How can a small protein grip a surface where oily side chains sit beside charged ones? This site on a bacterial CatB-related O-acetyltransferase is mostly helical, and it mixes leucine, valine, methionine and aromatic rings with arginine and lysine. A partner has to shield nonpolar surface from water without stranding a charge.

The target sequence is: MRMRETWLGTVLTKYFDKLPARERLLRMVMRREGGQLYSRTLRRVLLAQYGVEVGPYSYGSLLEPGMADRNTTIGAYVSIGPNVRRFGAAHPIESLSLHPFWYNPRLGFVDAADDVPRKSCVIGNDVWIGANVTILPGCDQIGDGSVIGAGSVVTRPVPAFTIVAGNPARVIGERLTEEERIALRARAPWSLQPDAARKALEDIREEQAGR

The starting minibinder, 77 residues long, is: MTEAQIKQRFKELGVPQSDIDDGNEIIDEVIKTGDADTLRKVIAAHKDTEAKAKNPQHKILLKYVQVKLSQHLKKMS

Modelled complex:
Amino acid sequence: MRMRETWLGTVLTKYFDKLPARERLLRMVMRREGGQLYSRTLRRVLLAQYGVEVGPYSYGSLLEPGMADRNTTIGAYVSIGPNVRRFGAAHPIESLSLHPFWYNPRLGFVDAADDVPRKSCVIGNDVWIGANVTILPGCDQIGDGSVIGAGSVVTRPVPAFTIVAGNPARVIGERLTEEERIALRARAPWSLQPDAARKALEDIREEQAGR
Amino acid sequence: MTEAQIKQRFKELGVPQSDIDDGNEIIDEVIKTGDADTLRKVIAAHKDTEAKAKNPQHKILLKYVQVKLSQHLKKMS
Repeated sequence: MRMRETWLGTVLTKYFDKLPARERLLRMVMRREGGQLYSRTLRRVLLAQYGVEVGPYSYGSLLEPGMADRNTTIGAYVSIGPNVRRFGAAHPIESLSLHPFWYNPRLGFVDAADDVPRKSCVIGNDVWIGANVTILPGCDQIGDGSVIGAGSVVTRPVPAFTIVAGNPARVIGERLTEEERIALRARAPWSLQPDAARKALEDIREEQAGR
Repeated sequence: MTEAQIKQRFKELGVPQSDIDDGNEIIDEVIKTGDADTLRKVIAAHKDTEAKAKNPQHKILLKYVQVKLSQHLKKMS
């Protein structure tokens, strides 16, 4: 029930870009390490090769190589549905032209000073992102314990313990009482291994039941 | 080290068959490329990793991949 690493993981971590069939090999190693929930090799490859940081015990489509742009951080205990994408940059809608000839220095018309910003996004702990969600550069934060409804387009930050849905996503609800939220923050179960996290959650439930 | 010596070491160290099967899968995928430069790069990566590995089962598995790919590389000449 803990994060895992195997003998093949070191080779993949260091040499991923140089190996044939690297995605198939990564899936094989990841399965041996207990899948996306537990694989240390997956996390090392995502960070080193894609600039994506992922906490323990998270899973879903954003953990597939290339689904999240660079500078994406995903917390612990995050559940992500299929076909979720996170974008870090957009075309410059305030400019006379939208075309990358005029901002992308690799295309030969401009230098690096004209390039568009590359935005970051921090997805917190214990977040549930439904299937077919698109996260756009205007969202730099998705707070702990939030829920993003399936098919949503997230254009702005999402507060902790908030349920959002739609295109563009809007608040449709909240999770937990303030007392429960305070208890979760104090005990920080998402910083713990699953057995200890379960015990912390049981303790909170017992404390709240005495109200 | 010969392939026969490595297989004997697998038995001595109790290397799980699933680990050997994973090694064979990597070998097969690299061989399918038909590209000698790819074979050399993968051999070098496994050699470097073997030198740093502490677990005897991991060391012999890394060596196995090197030996199998080196044998194939010689056949390509």

All structures here are computed, and the effect of each mutation is deduced from those predictions rather than measured. Each trial alters the binder and is compared with the reference, the best design so far.

## Trial 1: Position 22

Problem: Judge the D22->V variant: does predicted binding to the target drop?

Solution: No, it holds about steady. Valine replaces a negative charge in the binder's second helix with a small, branched hydrocarbon. Neither version takes a reliable position on the target, so there are no contacts to compare. The starting design remains the reference.

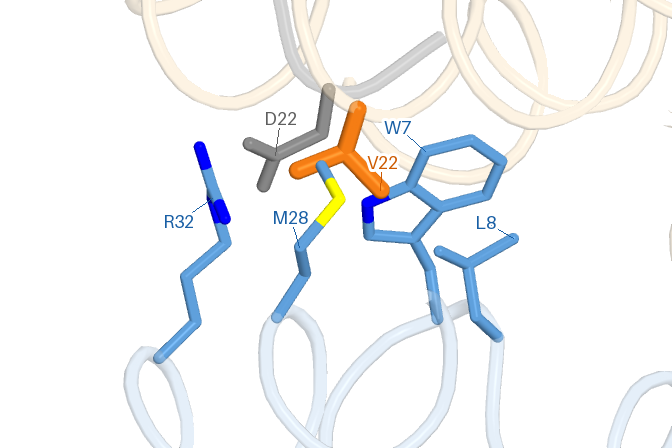
D22->V is shown with target W7, L8, M28 and R32, with the old side chain in gray, the new one in orange and target residues in blue. Throughout, dashed lines are the polar contacts of just the one model drawn; the text counts only contacts that most of the models share.

## Trial 2: Position 19

Problem: Does D19->L leave predicted binding as it is?

Solution: Yes, essentially untouched. Another aspartate in the second helix becomes nonpolar, but the binder's placement stays uncertain. Extra hydrophobic surface here is apparently not enough, and the mutation is set aside.

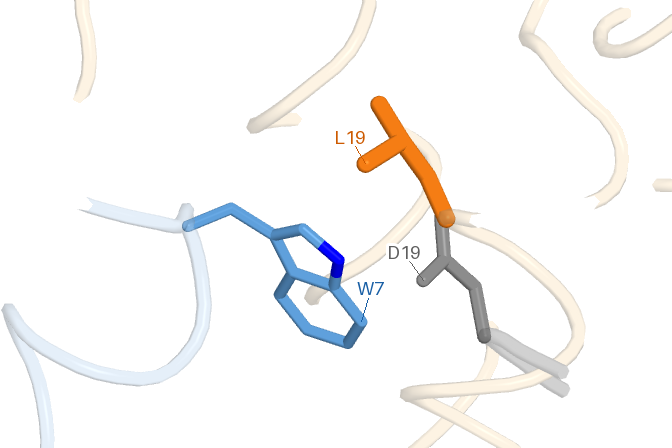
D19->L is shown with target W7.

## Trial 3: Position 70

Problem: How would binding shift if the binder took on S70->E?

Solution: It is predicted to stay much the same. A small hydroxyl side chain in the fourth helix gives way to a longer, acidic one. Although the site offers positive charges, no dependable docking emerges, and serine stays.

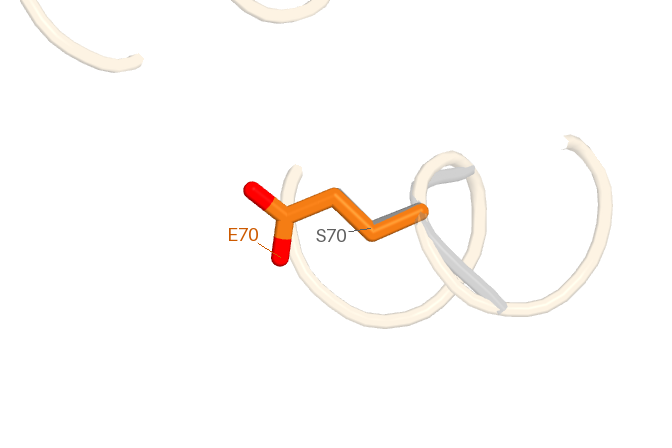
S70->E is shown with the old binder laid onto the new pose, and no target residue is near enough to draw.

## Trial 4: Position 48

Problem: Which better describes the D48->P variant: a stronger predicted binder than the reference, or a weaker one?

Solution: Neither; the two are modelled as about equivalent. Proline removes a charge from the third helix and restricts its backbone. With neither design convincingly docked, the tie says little about how well proline is tolerated. The reference is unchanged.

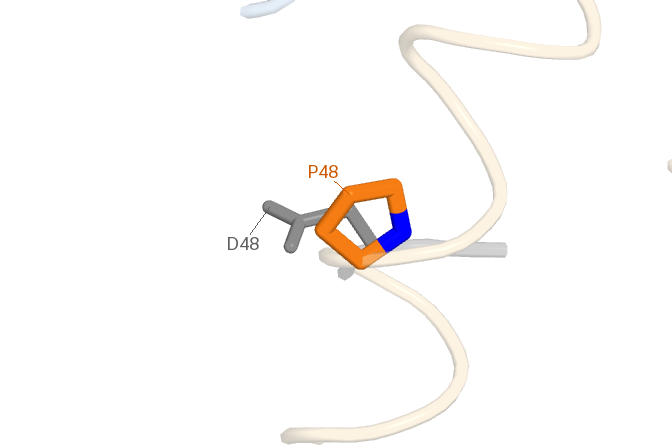
D48->P is shown with the old binder overlaid on the new pose, with no target residue close enough to include.

## Trial 5: Position 26

Problem: Is predicted binding better after I26->F, or not?

Solution: Better, yes, and by a large margin. With isoleucine the binder has no settled placement. With phenylalanine it docks, and the ring reaches from the second helix to target L8, L25, M28 and V29. These residues form a hydrophobic patch, which a broad aromatic ring plausibly fills better than the shorter, branched isoleucine. This variant becomes the reference.

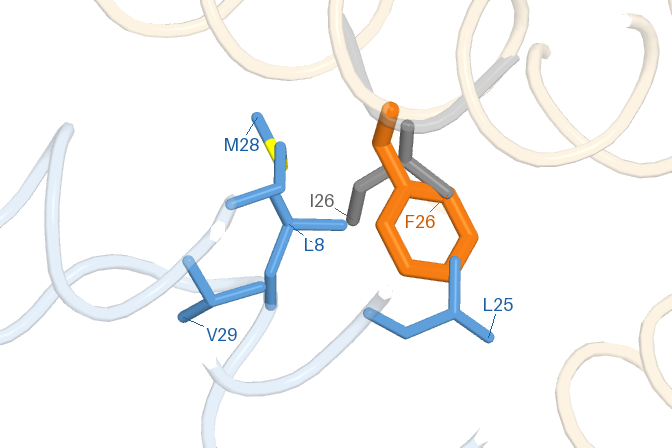
I26->F is shown with target L8, L25, M28 and V29, with the old binder laid onto the new pose.

## Trial 6: Position 26

Problem: Judge the F26->R variant: does predicted binding drop?

Solution: Yes, it drops sharply. The ring that lies against target L8, L25, M28 and V29 is gone, and reliable docking goes with it. Arginine is long, but its charge would be costly to bury there. Taken with the isoleucine result, this suggests that the position needs both bulk and nonpolar character. The binder keeps F26.

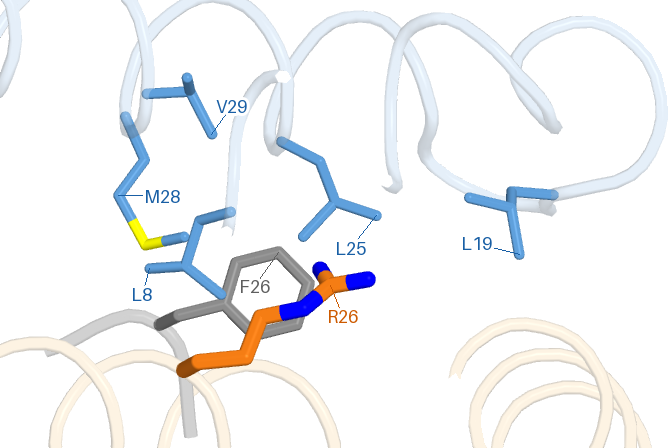
F26->R is shown with target L8, L19, L25, M28 and V29.

## Trial 7: Position 61

Problem: Does L61->I leave predicted binding intact?

Solution: No, it severely impairs it. Leucine in the binder's fourth helix rests against target W7, whereas the isoleucine variant has no trustworthy placement. The two side chains are isomers, so shape is the likely cause: branching next to the backbone may spoil the fit against the tryptophan or strain the helix. Leucine stays.

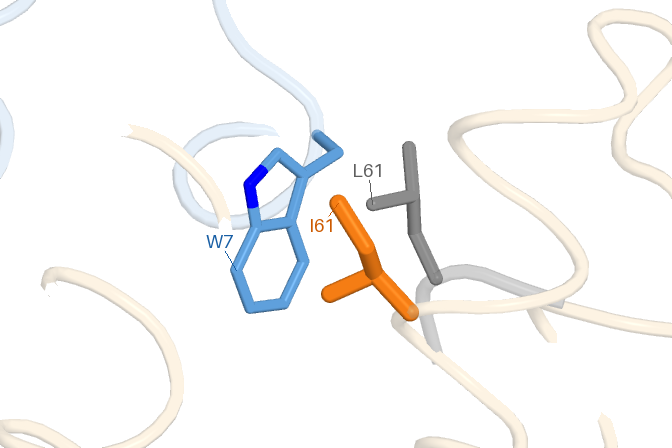
L61->I is shown with target W7.

## Trial 8: Position 61

Problem: How would binding shift if the binder took on L61->Y?

Solution: It is predicted to weaken greatly. Tyrosine still touches target W7, but the surrounding contacts rearrange. Binder D22, Q57 and H58 pick up target L8, W7 and T10, respectively, while binder L62 and V65 lose target W7 and binder T49 loses target T10. The larger ring may push its neighbors out of a better arrangement. The reference retains leucine.

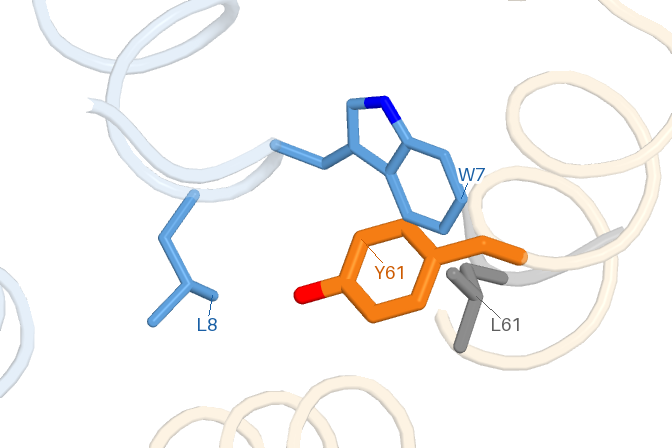
L61->Y is shown with target W7 and L8.

## Trial 9: Positions 34 and 62

Problem: Which better describes the G34->A + L62->Y variant: a stronger binder than the reference, or a weaker one?

Solution: A stronger binder, by prediction. In a binder loop, glycine has no consistent target contact, while alanine meets target P20. In the fourth helix, tyrosine preserves leucine's contact with target W7, adds a hydrogen bond to that residue's backbone and reaches target V11.

Elsewhere, binder V30 gains target P20 and binder K41 gains target K18, while binder E29 loses target M28. Better coverage of the target's loop and the new hydrogen bond are both plausible causes, but this trial cannot separate them. Both mutations enter the reference.

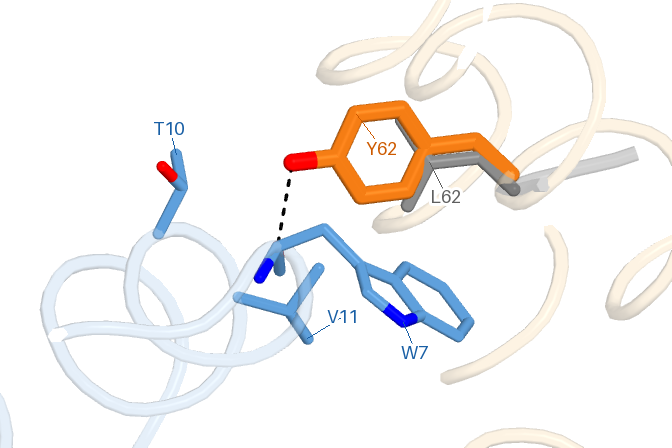
L62->Y is shown with target W7, T10 and V11.

## Trial 10: Position 29

Problem: Is predicted binding better after E29->I, or not?

Solution: Better, yes. Glutamate in the second helix lies against target R24 and L25 and forms a salt bridge with that arginine. Isoleucine gives up the bridge, keeps both neighbors and adds target M28, which binder F26 no longer touches. Covering leucine, methionine and the arginine's hydrocarbon stem seems to be worth more here than pairing charges. This variant is the new reference.

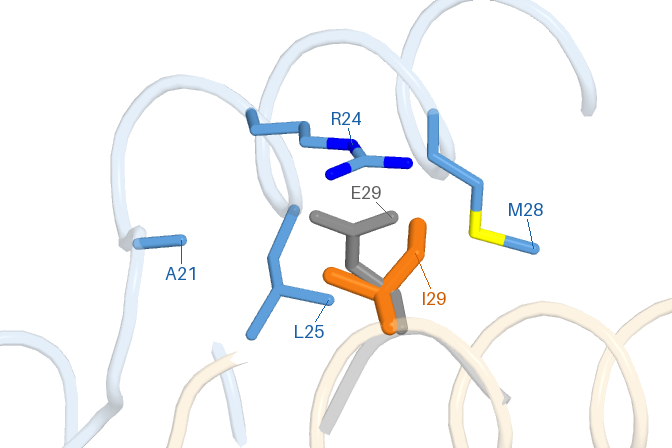
E29->I is shown with target A21, R24, L25 and M28.

## Trial 11: Position 45

Problem: Judge the A45->I variant: does predicted binding drop?

Solution: No, it holds roughly steady. Alanine in the third helix already touches target Y15, and isoleucine extends to target V11 as well. Binder V42 gains target P20, but binder D48 loses target Y15, so the changes may cancel. Alanine stays.

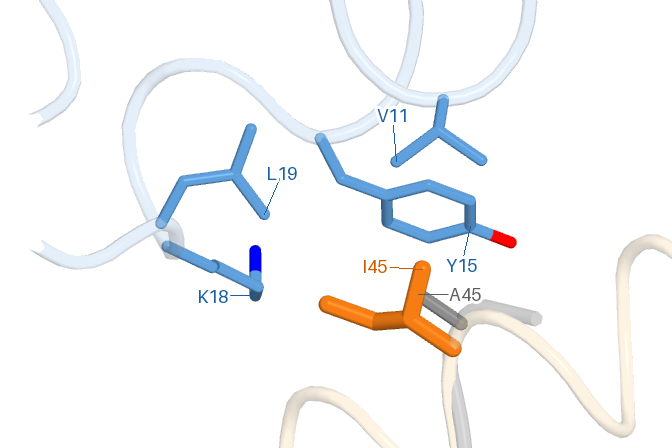
A45->I is shown with target V11, Y15, K18 and L19.

## Trial 12: Positions 27 and 46

Problem: Does I27->L + H46->F leave predicted binding intact?

Solution: Yes, essentially untouched. Binder position 27, in the second helix, makes no lasting target contact with either side chain. In the third helix, phenylalanine keeps histidine's contact with target V11 and adds target L8, while binder D22 gains target M28. The contacts do not explain why the extra packing brings no benefit. Neither mutation is kept.

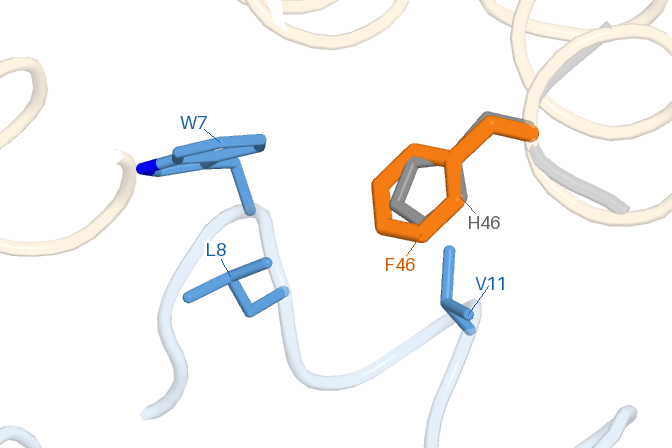
H46->F is shown with target W7, L8 and V11.

## Trial 13: Positions 38 and 62

Problem: How would binding shift if the binder took on T38->Q + Y62->A?

Solution: It is expected to shift very little. Glutamine in the third helix meets target P20 as threonine does, and binder V42 joins it there. Alanine loses tyrosine's hydrogen bond to target W7 and only grazes that residue. The tyrosine may therefore be dispensable, unless the accompanying mutation compensates for its loss. The reference stands.

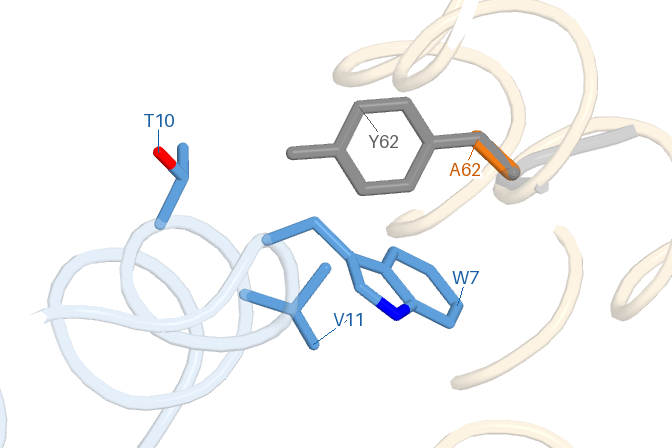
Y62->A is shown with target W7, T10 and V11.

## Trial 14: Position 41

Problem: Which better describes the K41->Q variant: a stronger binder than the reference, or a weaker one?

Solution: Neither; it is predicted to bind about equally. Lysine in the third helix lies against target K18, which glutamine scarcely reaches. Relief of like-charge repulsion may offset the lost packing, or the contact may simply matter little. Lysine stays.

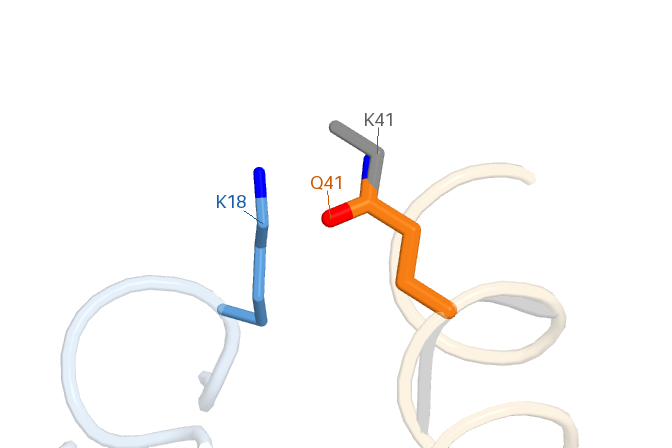
K41->Q is shown with target K18.

## Trial 15: Position 45

Problem: Is predicted binding better after A45->L, or not?

Solution: Not better; about unchanged. Leucine keeps alanine's contact with target Y15 and adds target L19. Binder V42 and Y62 gain target P20 and V11, respectively, while binder D48 again loses target Y15. As with isoleucine, added bulk appears to trade one contact for others, and alanine is retained.

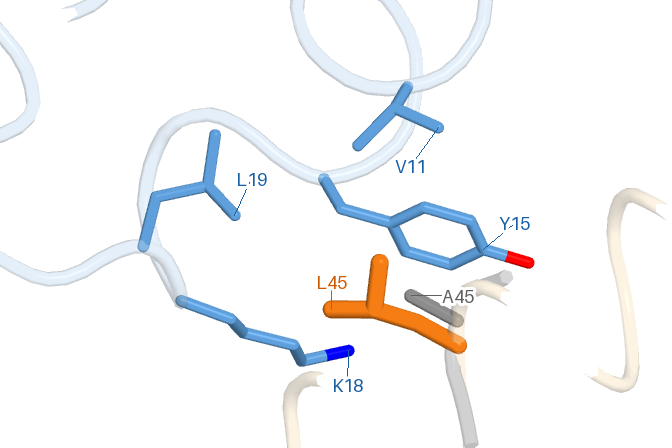
A45->L is shown with target V11, Y15, K18 and L19.

## What this target wants

The best design is the reference from trial 10. It carries I26->F + E29->I + G34->A + L62->Y and is predicted to bind far better than the start.

Its sequence is: MTEAQIKQRFKELGVPQSDIDDGNEFIDIVIKTADADTLRKVIAAHKDTEAKAKNPQHKILYKYVQVKLSQHLKKMS

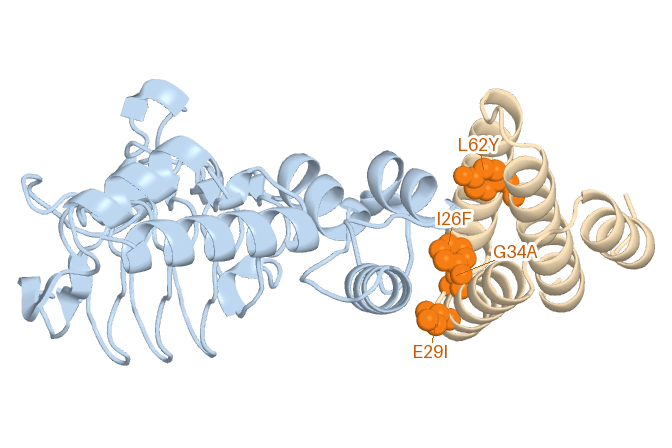
The whole final complex is shown with the target in pale blue, the binder in pale orange and the side chains that differ from the start as orange spheres.

The predictions favor two nonpolar anchors. One is phenylalanine at binder position 26, which in the final complex sits against target L8, L12 and L25. The other is leucine at position 61, which joins binder D19, H58, Y62 and V65 around target W7. Isoleucine is preferred over glutamate at position 29, facing target R24, L25 and M28. Binder A34 and Y62 are favored together, though the tyrosine's own contribution is uncertain.

Polar contacts accompany this packing. Binder D22 and E25 form salt bridges with target R32 and R31, respectively, and binder D48 hydrogen-bonds to target Y15, but no trial isolates their value in a docked design.

The predictions argue against arginine or isoleucine at binder position 26, and against isoleucine or tyrosine at 61. Larger hydrophobic side chains at 45 are tolerated without reward, as is phenylalanine at 46 alongside leucine at 27. Overall, they favor nonpolar side chains whose shapes fit the two anchor sites over simply adding more oily surface.